Mutating a nanobody against a Fictibacillus DUF1722 domain-containing protein

Target, the DUF1722 domain-containing protein: MKKQAQQLWTIQKYNVMAKGYAHYKEVQGLLREASAEEDFAAVIEKIQYFEQLKYEKKAVINTLEHIWGYFKKQAEVEEKEAFFAALEEYRKNGDDFSSKPPAAPVSALHKLLEKYPSSYLEKSAFLKENLADDKLLCQP

Starting nanobody, numbered sequentially along the chain: EVQLVESGGGLVQAGGSLRLSCAASGSISGIGVMGWYRQAPGKQRVVVASITSFGYAFYSNSVKGRFTISRDNAKNTVYLQMNSLKPEDTAVYYCWLKRLSRPLYWGQGTQVTVSS

The predicted pose of the binder on its target:
């Protein structure tokens, strides 16, 4: 089960971080200490528990800035401005808690990922989840 | 204190089926991972299958496609449907429960015997 727990963590790490940095740190510590098959099964259960939580705006902003760091040396000025404009709109107008990540800043990260590929980020469910296009940065 | 009670073991011919059940009772706070070990005579105890409270199932390679684990969270009960049984599946089957920051709990075991 160690491999399955590590693979799930790679997929869900930024989702968990976007729901609370303390949750991310807890799972990271549990994985470091796990050794028996039952320990890794319990880590998978904990990740699944955190997946049920809503995204928290402050944690989402922190996570978006963390992911932006993968692109900051490569991104053009226009790409940087587009991302931070979307991030600032979310900071001002986004819900404090949401069932989906914010559409506009995640879409900006998708465009960056298309241009500057990362096999690690391509596995992340946070970047692949359904976007909250019906309530954030709307509008038509 | 947590108690685990297995049932459903017995004698069956090769190719047959059995369904094991395990009910957890006692001081259960939060939902944990439930699963099955088996131990054949003179061999080490090995994981057969496990399932999280959210339905994530794991199977050892020796039982994939033949065994199905499921659970009823309202009853704190885990089930193991064992199909296409082989003589090599003969063992004592132990139910277990693992919760974070809590000890591993094990049942008394139920004997499964598969005759050729």
């Amino acid at each position: 089960m160690k491999k399955q727990a590590q693979q799930l963590w790679t997929i869900q790490k930024y989702n968990v971080m976007a729901k609370g940095y303390a949750h991310y740190k807890e799972v990271q510590g549990l994985l470091r200490e796990a050794s028996a098959e039952e320990d890794f099964a319990a880590v998978i259960e904990k990740i699944q528990y955190f997946e049920q939580l809503k995204y928290e705006k402050k944690a989402v902003i922190n996570t978006l800035e963390h992911i932006w760091g993968y692109f900051k040396k490569q991104a053009e000025v226009e790409e940087k401005e587009a991302f931070f404009a979307a991030l600032e709109e979310y900071r001002k107008n986004g819900d404090d808690f949401s069932s989906k990540p914010p559409a506009a800043p995640v879409s900006a990260l998708h465009k960056l990922l298309e241009k500057y590929p990362s096999s690690y980020l391509e596995k992340s469910a946070f970047l692949k989840e359904n976007l909250a296009d019906d309530k954030l940065l709307c509008q038509p | 204190e947590v108690q685990l009670v297995e049932s459903g073991g017995g004698l069956v011919q090769a190719g047959g089926s059995l369904r094991l059940s395990c009910a957890a009772s006692g001081s259960i706070s939060g939902i944990g991972v439930m699963g099955w070990y088996r131990q054949a005579p003179g061999k080490q105890r090995v994981v057969v299958a496990s399932i999280t409270s959210f339905g994530y199932a794991f199977y050892s390679n020796s039982v994939k496609g033949r065994f199905t684990i499921s659970r009823d969270n309202a009853k704190n009960t885990v089930y193991l449907q064992m199909n296409s049984l082989k003589p090599e599946d003969t063992a004592v089957y132990y139910c277990w429960l693992k919760r974070l920051s809590r000890p591993l709990y094990w049942g008394q075991g139920t004997q499964v015997t598969v005759s050729s």

All structures and binding outcomes here are computed predictions rather than measurements.

1. The first mutant combines F54H and F58L in CDR2. F54 lies against target E45, Q48, Y49 and Q52, and F58 against target M1 and Q4. The prediction places it far below the baseline, the starting nanobody. No reliable pose emerges. Histidine is smaller and more polar than phenylalanine and may cover its patch poorly, but either mutation could be responsible.

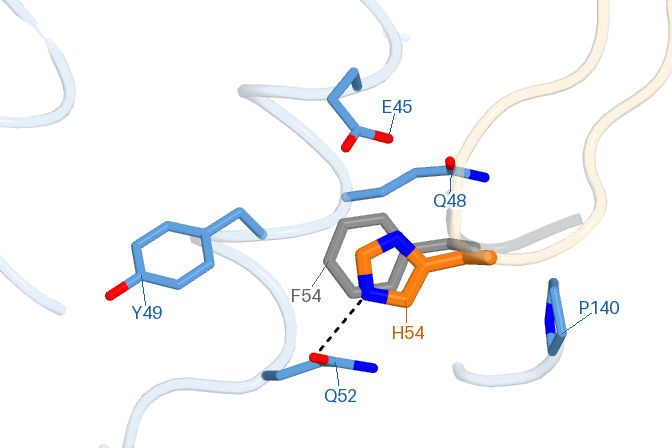
F54H near target E45, Q48, Y49 and Q52, with the old side chain gray, the new one orange and target residues blue. Only one of the repeated predictions is pictured each time, with dashes for its possible hydrogen bonds; the description keeps to bonds found in a majority of the models.

2. F54Y adds a hydroxyl to that same ring, while Y56R replaces a CDR2 tyrosine resting on target I44. Judged against the baseline, the pair confers greatly diminished predicted binding. The complex cannot be placed with confidence. I suspect the arginine, since a flexible, charged side chain is a poor substitute for a ring covering isoleucine.

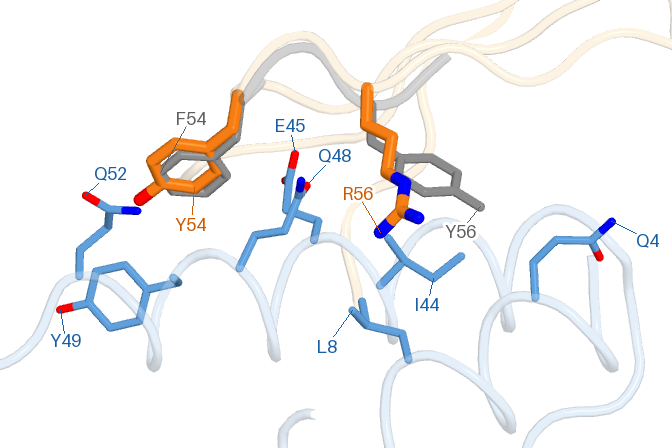
F54Y and Y56R overlaid on the earlier pose, near target I44, E45, Q48 and Y49.

3. T52G comes with Y56D. In CDR2, T52 touches target E45 and hydrogen bonds to Q48, and Y56 covers target I44. This mutant is predicted to bind worse, and its pose is uncertain. Glycine cannot supply the threonine's hydroxyl, and aspartate brings negative charge to an already acidic surface, so both may cost something.

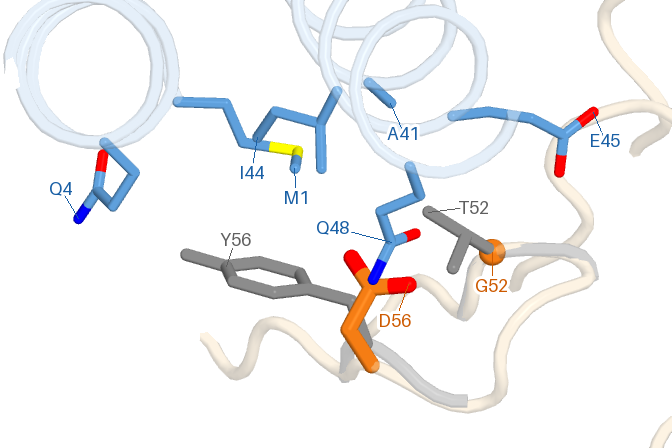
T52G and Y56D overlaid on the earlier pose, near target I44, E45 and Q48.

4. Next are G32T in CDR1 and S53H in CDR2. G32 only grazes target E45, whereas S53 hydrogen bonds to it through both backbone and side chain. What the pair produces is much weaker predicted binding, with no dependable pose. Serine's short hydroxyl suits a nearby carboxylate, and the extra bulk at either position may crowd E45.

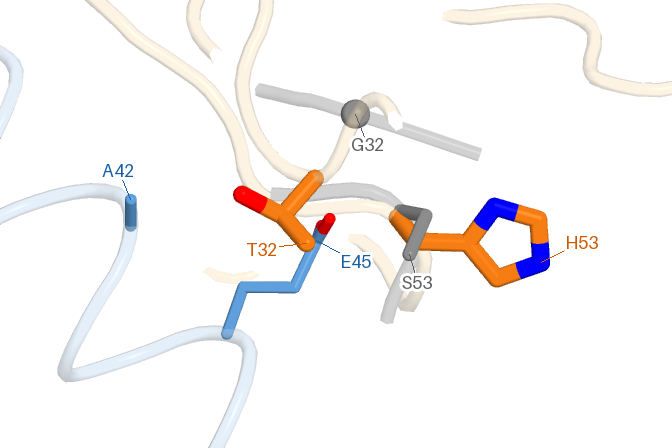
G32T and S53H overlaid on the earlier pose, beside target A42 and E45.

5. I31N changes a CDR1 residue that just brushes target E45, and P103K a CDR3 residue with no consistent target contact. The prediction puts this mutant above the baseline, so both mutations carry forward. Neither new side chain gains a contact. However, binder K98 now forms a salt bridge with target D39 and touches A42, while binder L100 leaves target L30 and A42. Removing proline may let CDR3 settle differently, and lysine may suit the acidic surroundings, though I31N could also contribute.

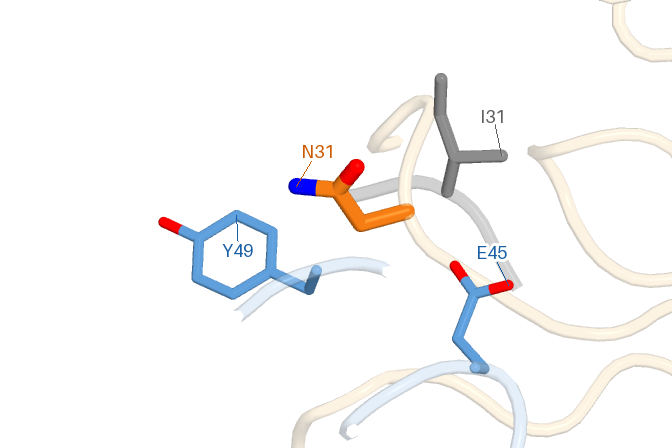
I31N near target E45 and Y49.

6. This mutant pairs T52Q with S53H. In the new baseline, T52 sits against target I44 and E45 and bonds to Q48, while S53 keeps both bonds to E45. Against that baseline, modelled binding is greatly diminished, and no convincing complex forms. Both replacements are larger, which probably disrupts short-range hydrogen bonding. S53H has now appeared in two poor mutants, though never alone.

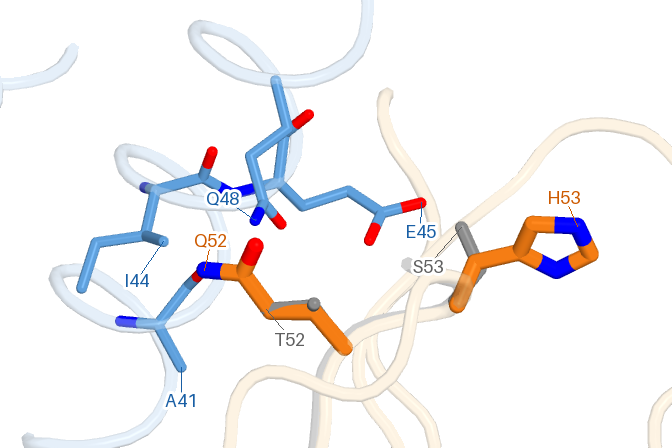
T52Q and S53H overlaid on the earlier pose, near target I44, E45 and Q48.

7. T52V swaps the hydroxyl-bearing partner of target Q48 for a nonpolar residue, and F54L replaces the ring lying over target E45, Q48, Y49 and Q52. The mutant is expected to bind far worse. Its placement is unresolved. Valine keeps threonine's shape but not its side-chain hydrogen bond, and leucine lacks a flat face, so hydrophobicity alone may be insufficient here.

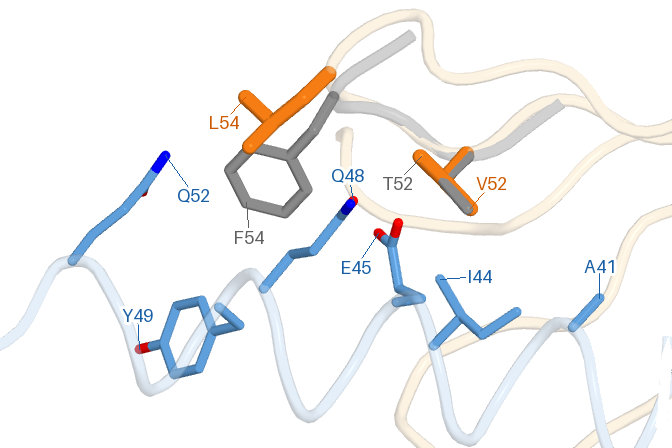
T52V and F54L near target I44, E45, Q48, Y49 and Q52.

8. T52R and S53M replace the two small residues bonding to target Q48 and E45. The predicted result is much weaker binding, again without a trustworthy pose. Arginine might look attractive beside a glutamate, but these long side chains probably cannot fit where the loop approaches the helix so closely.

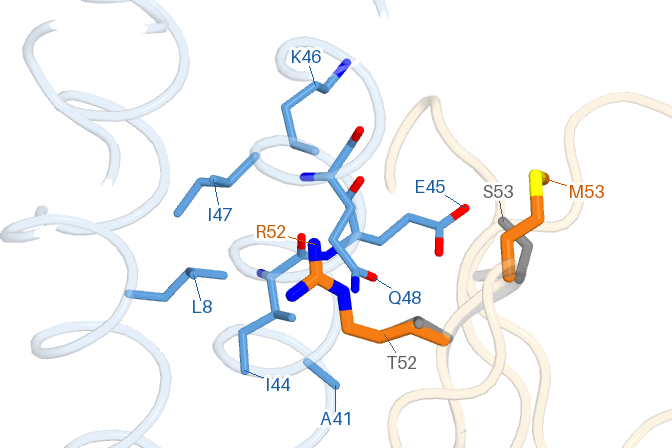
T52R and S53M overlaid on the earlier pose, near target I44, E45 and Q48.

9. Y56R returns, this time with K98L in CDR3. Y56 covers target I44, and K98 touches target E38, D39 and A42, forming a salt bridge with D39. The calculation ranks the pair far below the baseline and settles on no clear pose. Leucine cannot pair with a carboxylate, so the mutant likely gives up an ionic anchor along with the ring on I44.

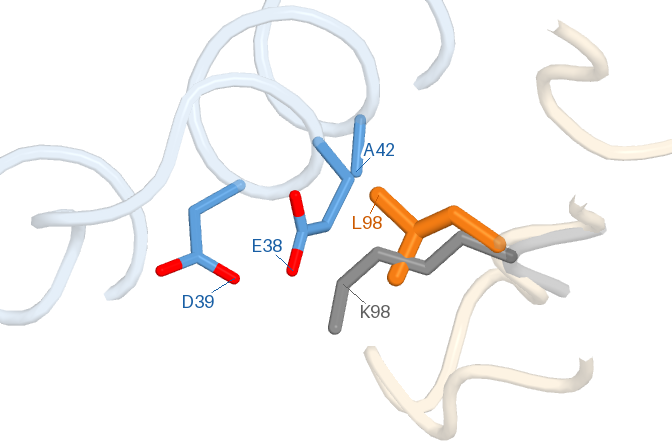
K98L overlaid on the earlier pose, beside target E38, D39 and A42.

10. Y56K and K98E alter the same two contacts, with target I44 and the E38/D39 pair. Relative to the baseline, they confer sharply reduced predicted binding, and the docking is unreliable. Glutamate at 98 would probably be repelled by both acids, while lysine at 56 offers no aromatic surface.

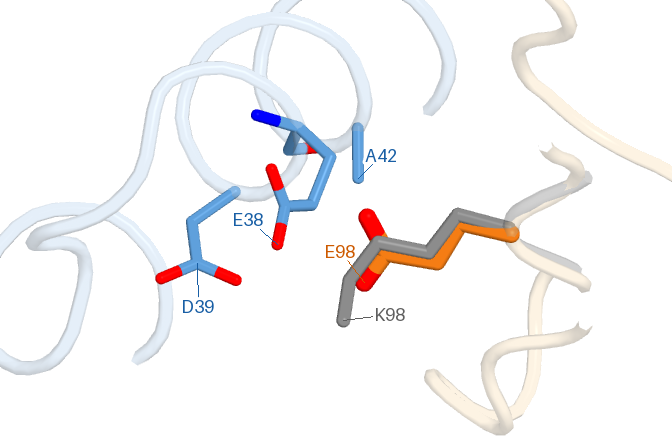
K98E overlaid on the earlier pose, beside target E38, D39 and A42.

11. F54L is now combined with W96R. F54 covers the target patch around Y49, and W96 in CDR3 leans on target E38. This mutant probably binds far worse, as modelled, with no credible pose. Arginine could in principle pair with E38, but any such gain apparently fails to offset losing two aromatic side chains.

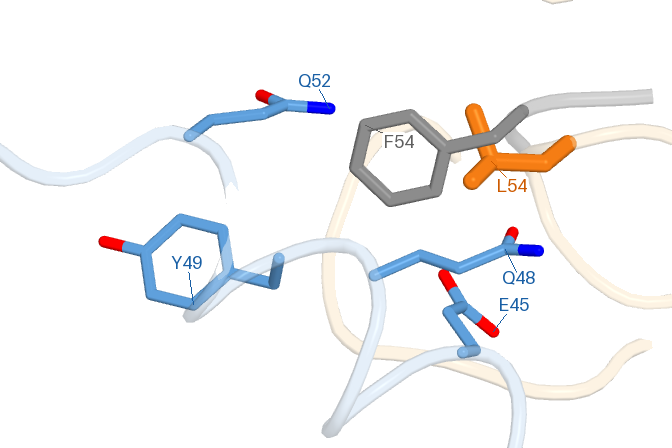
F54L near target E45, Q48, Y49 and Q52.

12. T52E and F54S change neighbouring CDR2 residues that both touch target E45 and Q48. What they produce is far weaker computed binding. The model finds no firm arrangement. Glutamate would put a like charge beside E45, and serine would leave most of the ring's patch bare, either of which could explain the drop.

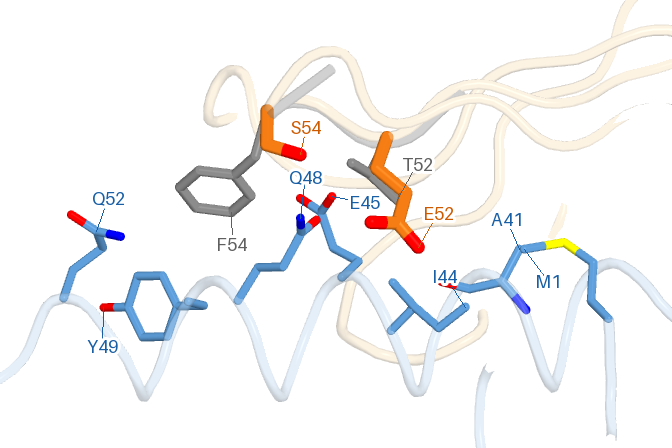
T52E and F54S overlaid on the earlier pose, near target E45, Q48, Y49 and Q52.

13. K98N and R102W are both in CDR3. K98 pairs with target D39, while R102, in this baseline, rests on target L30 and forms a salt bridge with E33. The prediction places the mutant well below the baseline by a large margin and leaves its pose in doubt. Tryptophan might suit L30, but removing two positive charges facing target acids likely matters more.

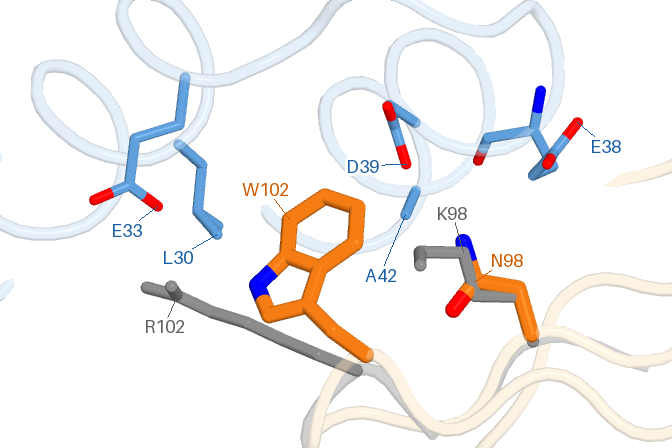
K98N and R102W overlaid on the earlier pose, near target L30, E33, E38 and D39.

14. F54Y is tried with A57L. F54 contacts target E45, Q48, Y49 and Q52, while A57, also in CDR2, has no lasting target contact. Judged against the baseline, the pair confers improved predicted binding, and both mutations are kept. Y54 retains all four partners, L57 stays off the target, and binder V33 shifts from target E45 to A42. Tyrosine preserves the ring and may suit the polar neighbours, but the contacts don't reveal which mutation helps. Its tolerance here points toward Y56R as the problem in mutant 2.

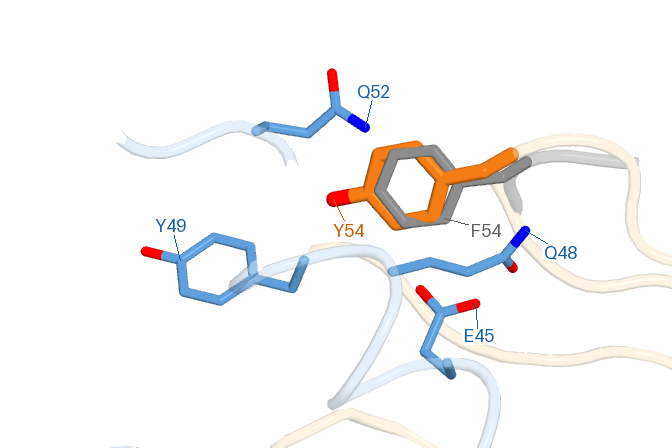
F54Y against target E45, Q48, Y49 and Q52.

15. F58L is paired with R102I. F58 touches target M1 and Q4, and R102 touches target L30 and pairs with E33. The mutant is predicted to bind worse. L58 keeps M1 and Q4 and adds target A41 and I44, but I102 makes no stable contact. Elsewhere, binder V47 gains target M1, binder Y56 gains target Q48, binder V33 returns to target E45, and binder L100 loses target K46. The missing salt bridge plausibly outweighs the added packing.

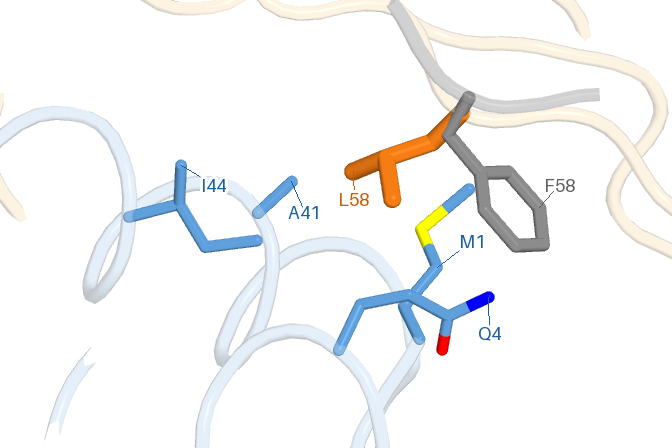
F58L among target M1, Q4, A41 and I44.

16. F58L, at the contact with target M1 and Q4, now comes with R99T, at a CDR3 position that doesn't regularly touch the target. The predicted result is tighter binding, and this becomes the baseline. L58 holds M1 and Q4 and adds target I44, binder V47 gains target M1, and T99 remains out of contact. Branched leucine may fit this largely nonpolar patch well, although R99T could act through loop shape. Because F58L is compatible with a gain, R102I and F54H become the likelier culprits in mutants 15 and 1.

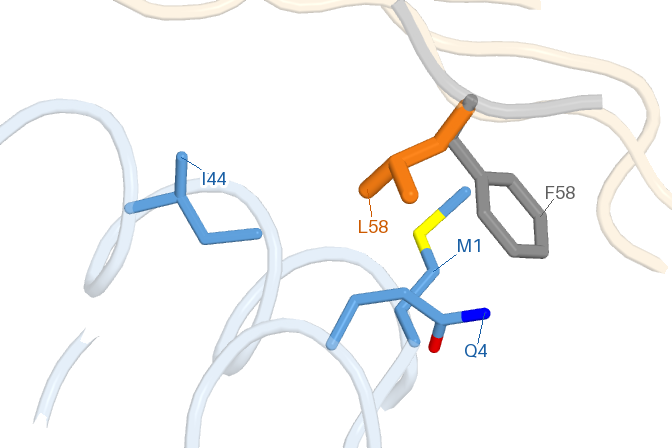
F58L against target M1, Q4 and I44.

17. S50N changes a residue lightly touching target M1 and A41, and Y54I replaces the ring on target E45, Q48, Y49 and Q52. The prediction ranks this mutant far below the baseline, with no secure pose. Asparagine may crowd its site, and the result fits the other poor outcomes with an aliphatic residue at 54.

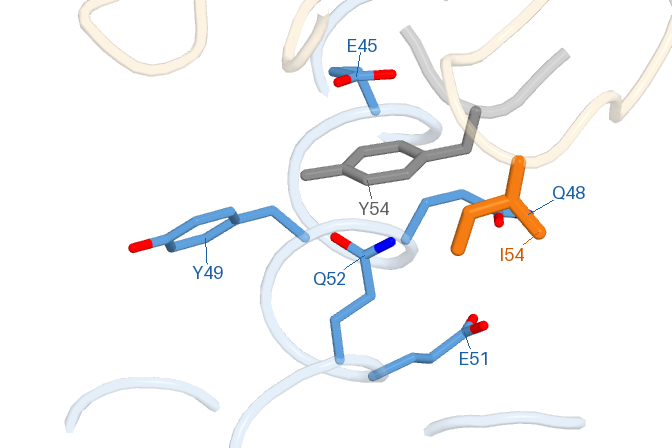
Y54I near target E45, Q48, Y49 and Q52.

The best design is mutant 16, carrying I31N, F54Y, A57L, F58L, R99T and P103K. It has a confidently modelled interface and is predicted to bind far better than the start.

Final sequence: EVQLVESGGGLVQAGGSLRLSCAASGSISGNGVMGWYRQAPGKQRVVVASITSYGYLLYSNSVKGRFTISRDNAKNTVYLQMNSLKPEDTAVYYCWLKTLSRKLYWGQGTQVTVSS

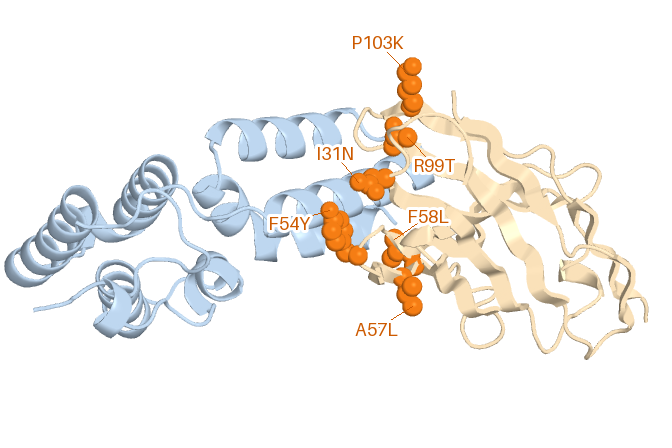
The final complex, with the target pale blue, the binder pale orange and side chains that differ from the start as orange spheres.

Since every mutant carries two mutations, preferences at single positions are inferences. In CDR2, the predictions favor small hydroxyl residues, T52 and S53, for bonding to target Q48 and E45. They favor tyrosine or phenylalanine at 54 over the patch around target Y49, tyrosine at 56 on target I44, and a hydrophobic residue such as leucine at 58 against target M1, Q4 and I44.

In CDR3, they favor positive charges at K98 and R102, paired with target D39 and E33. Binder W96, L104 and framework Y37 surround target E38, and binder L100 meets target K46 and Y49, though of these only W96 was varied.

The predictions argue against bulk at 52 and 53, small or aliphatic residues at 54, charge at 56, and acids facing the target's acids. They favor keeping those anchors and making conservative changes or varying nearby positions that have little direct contact.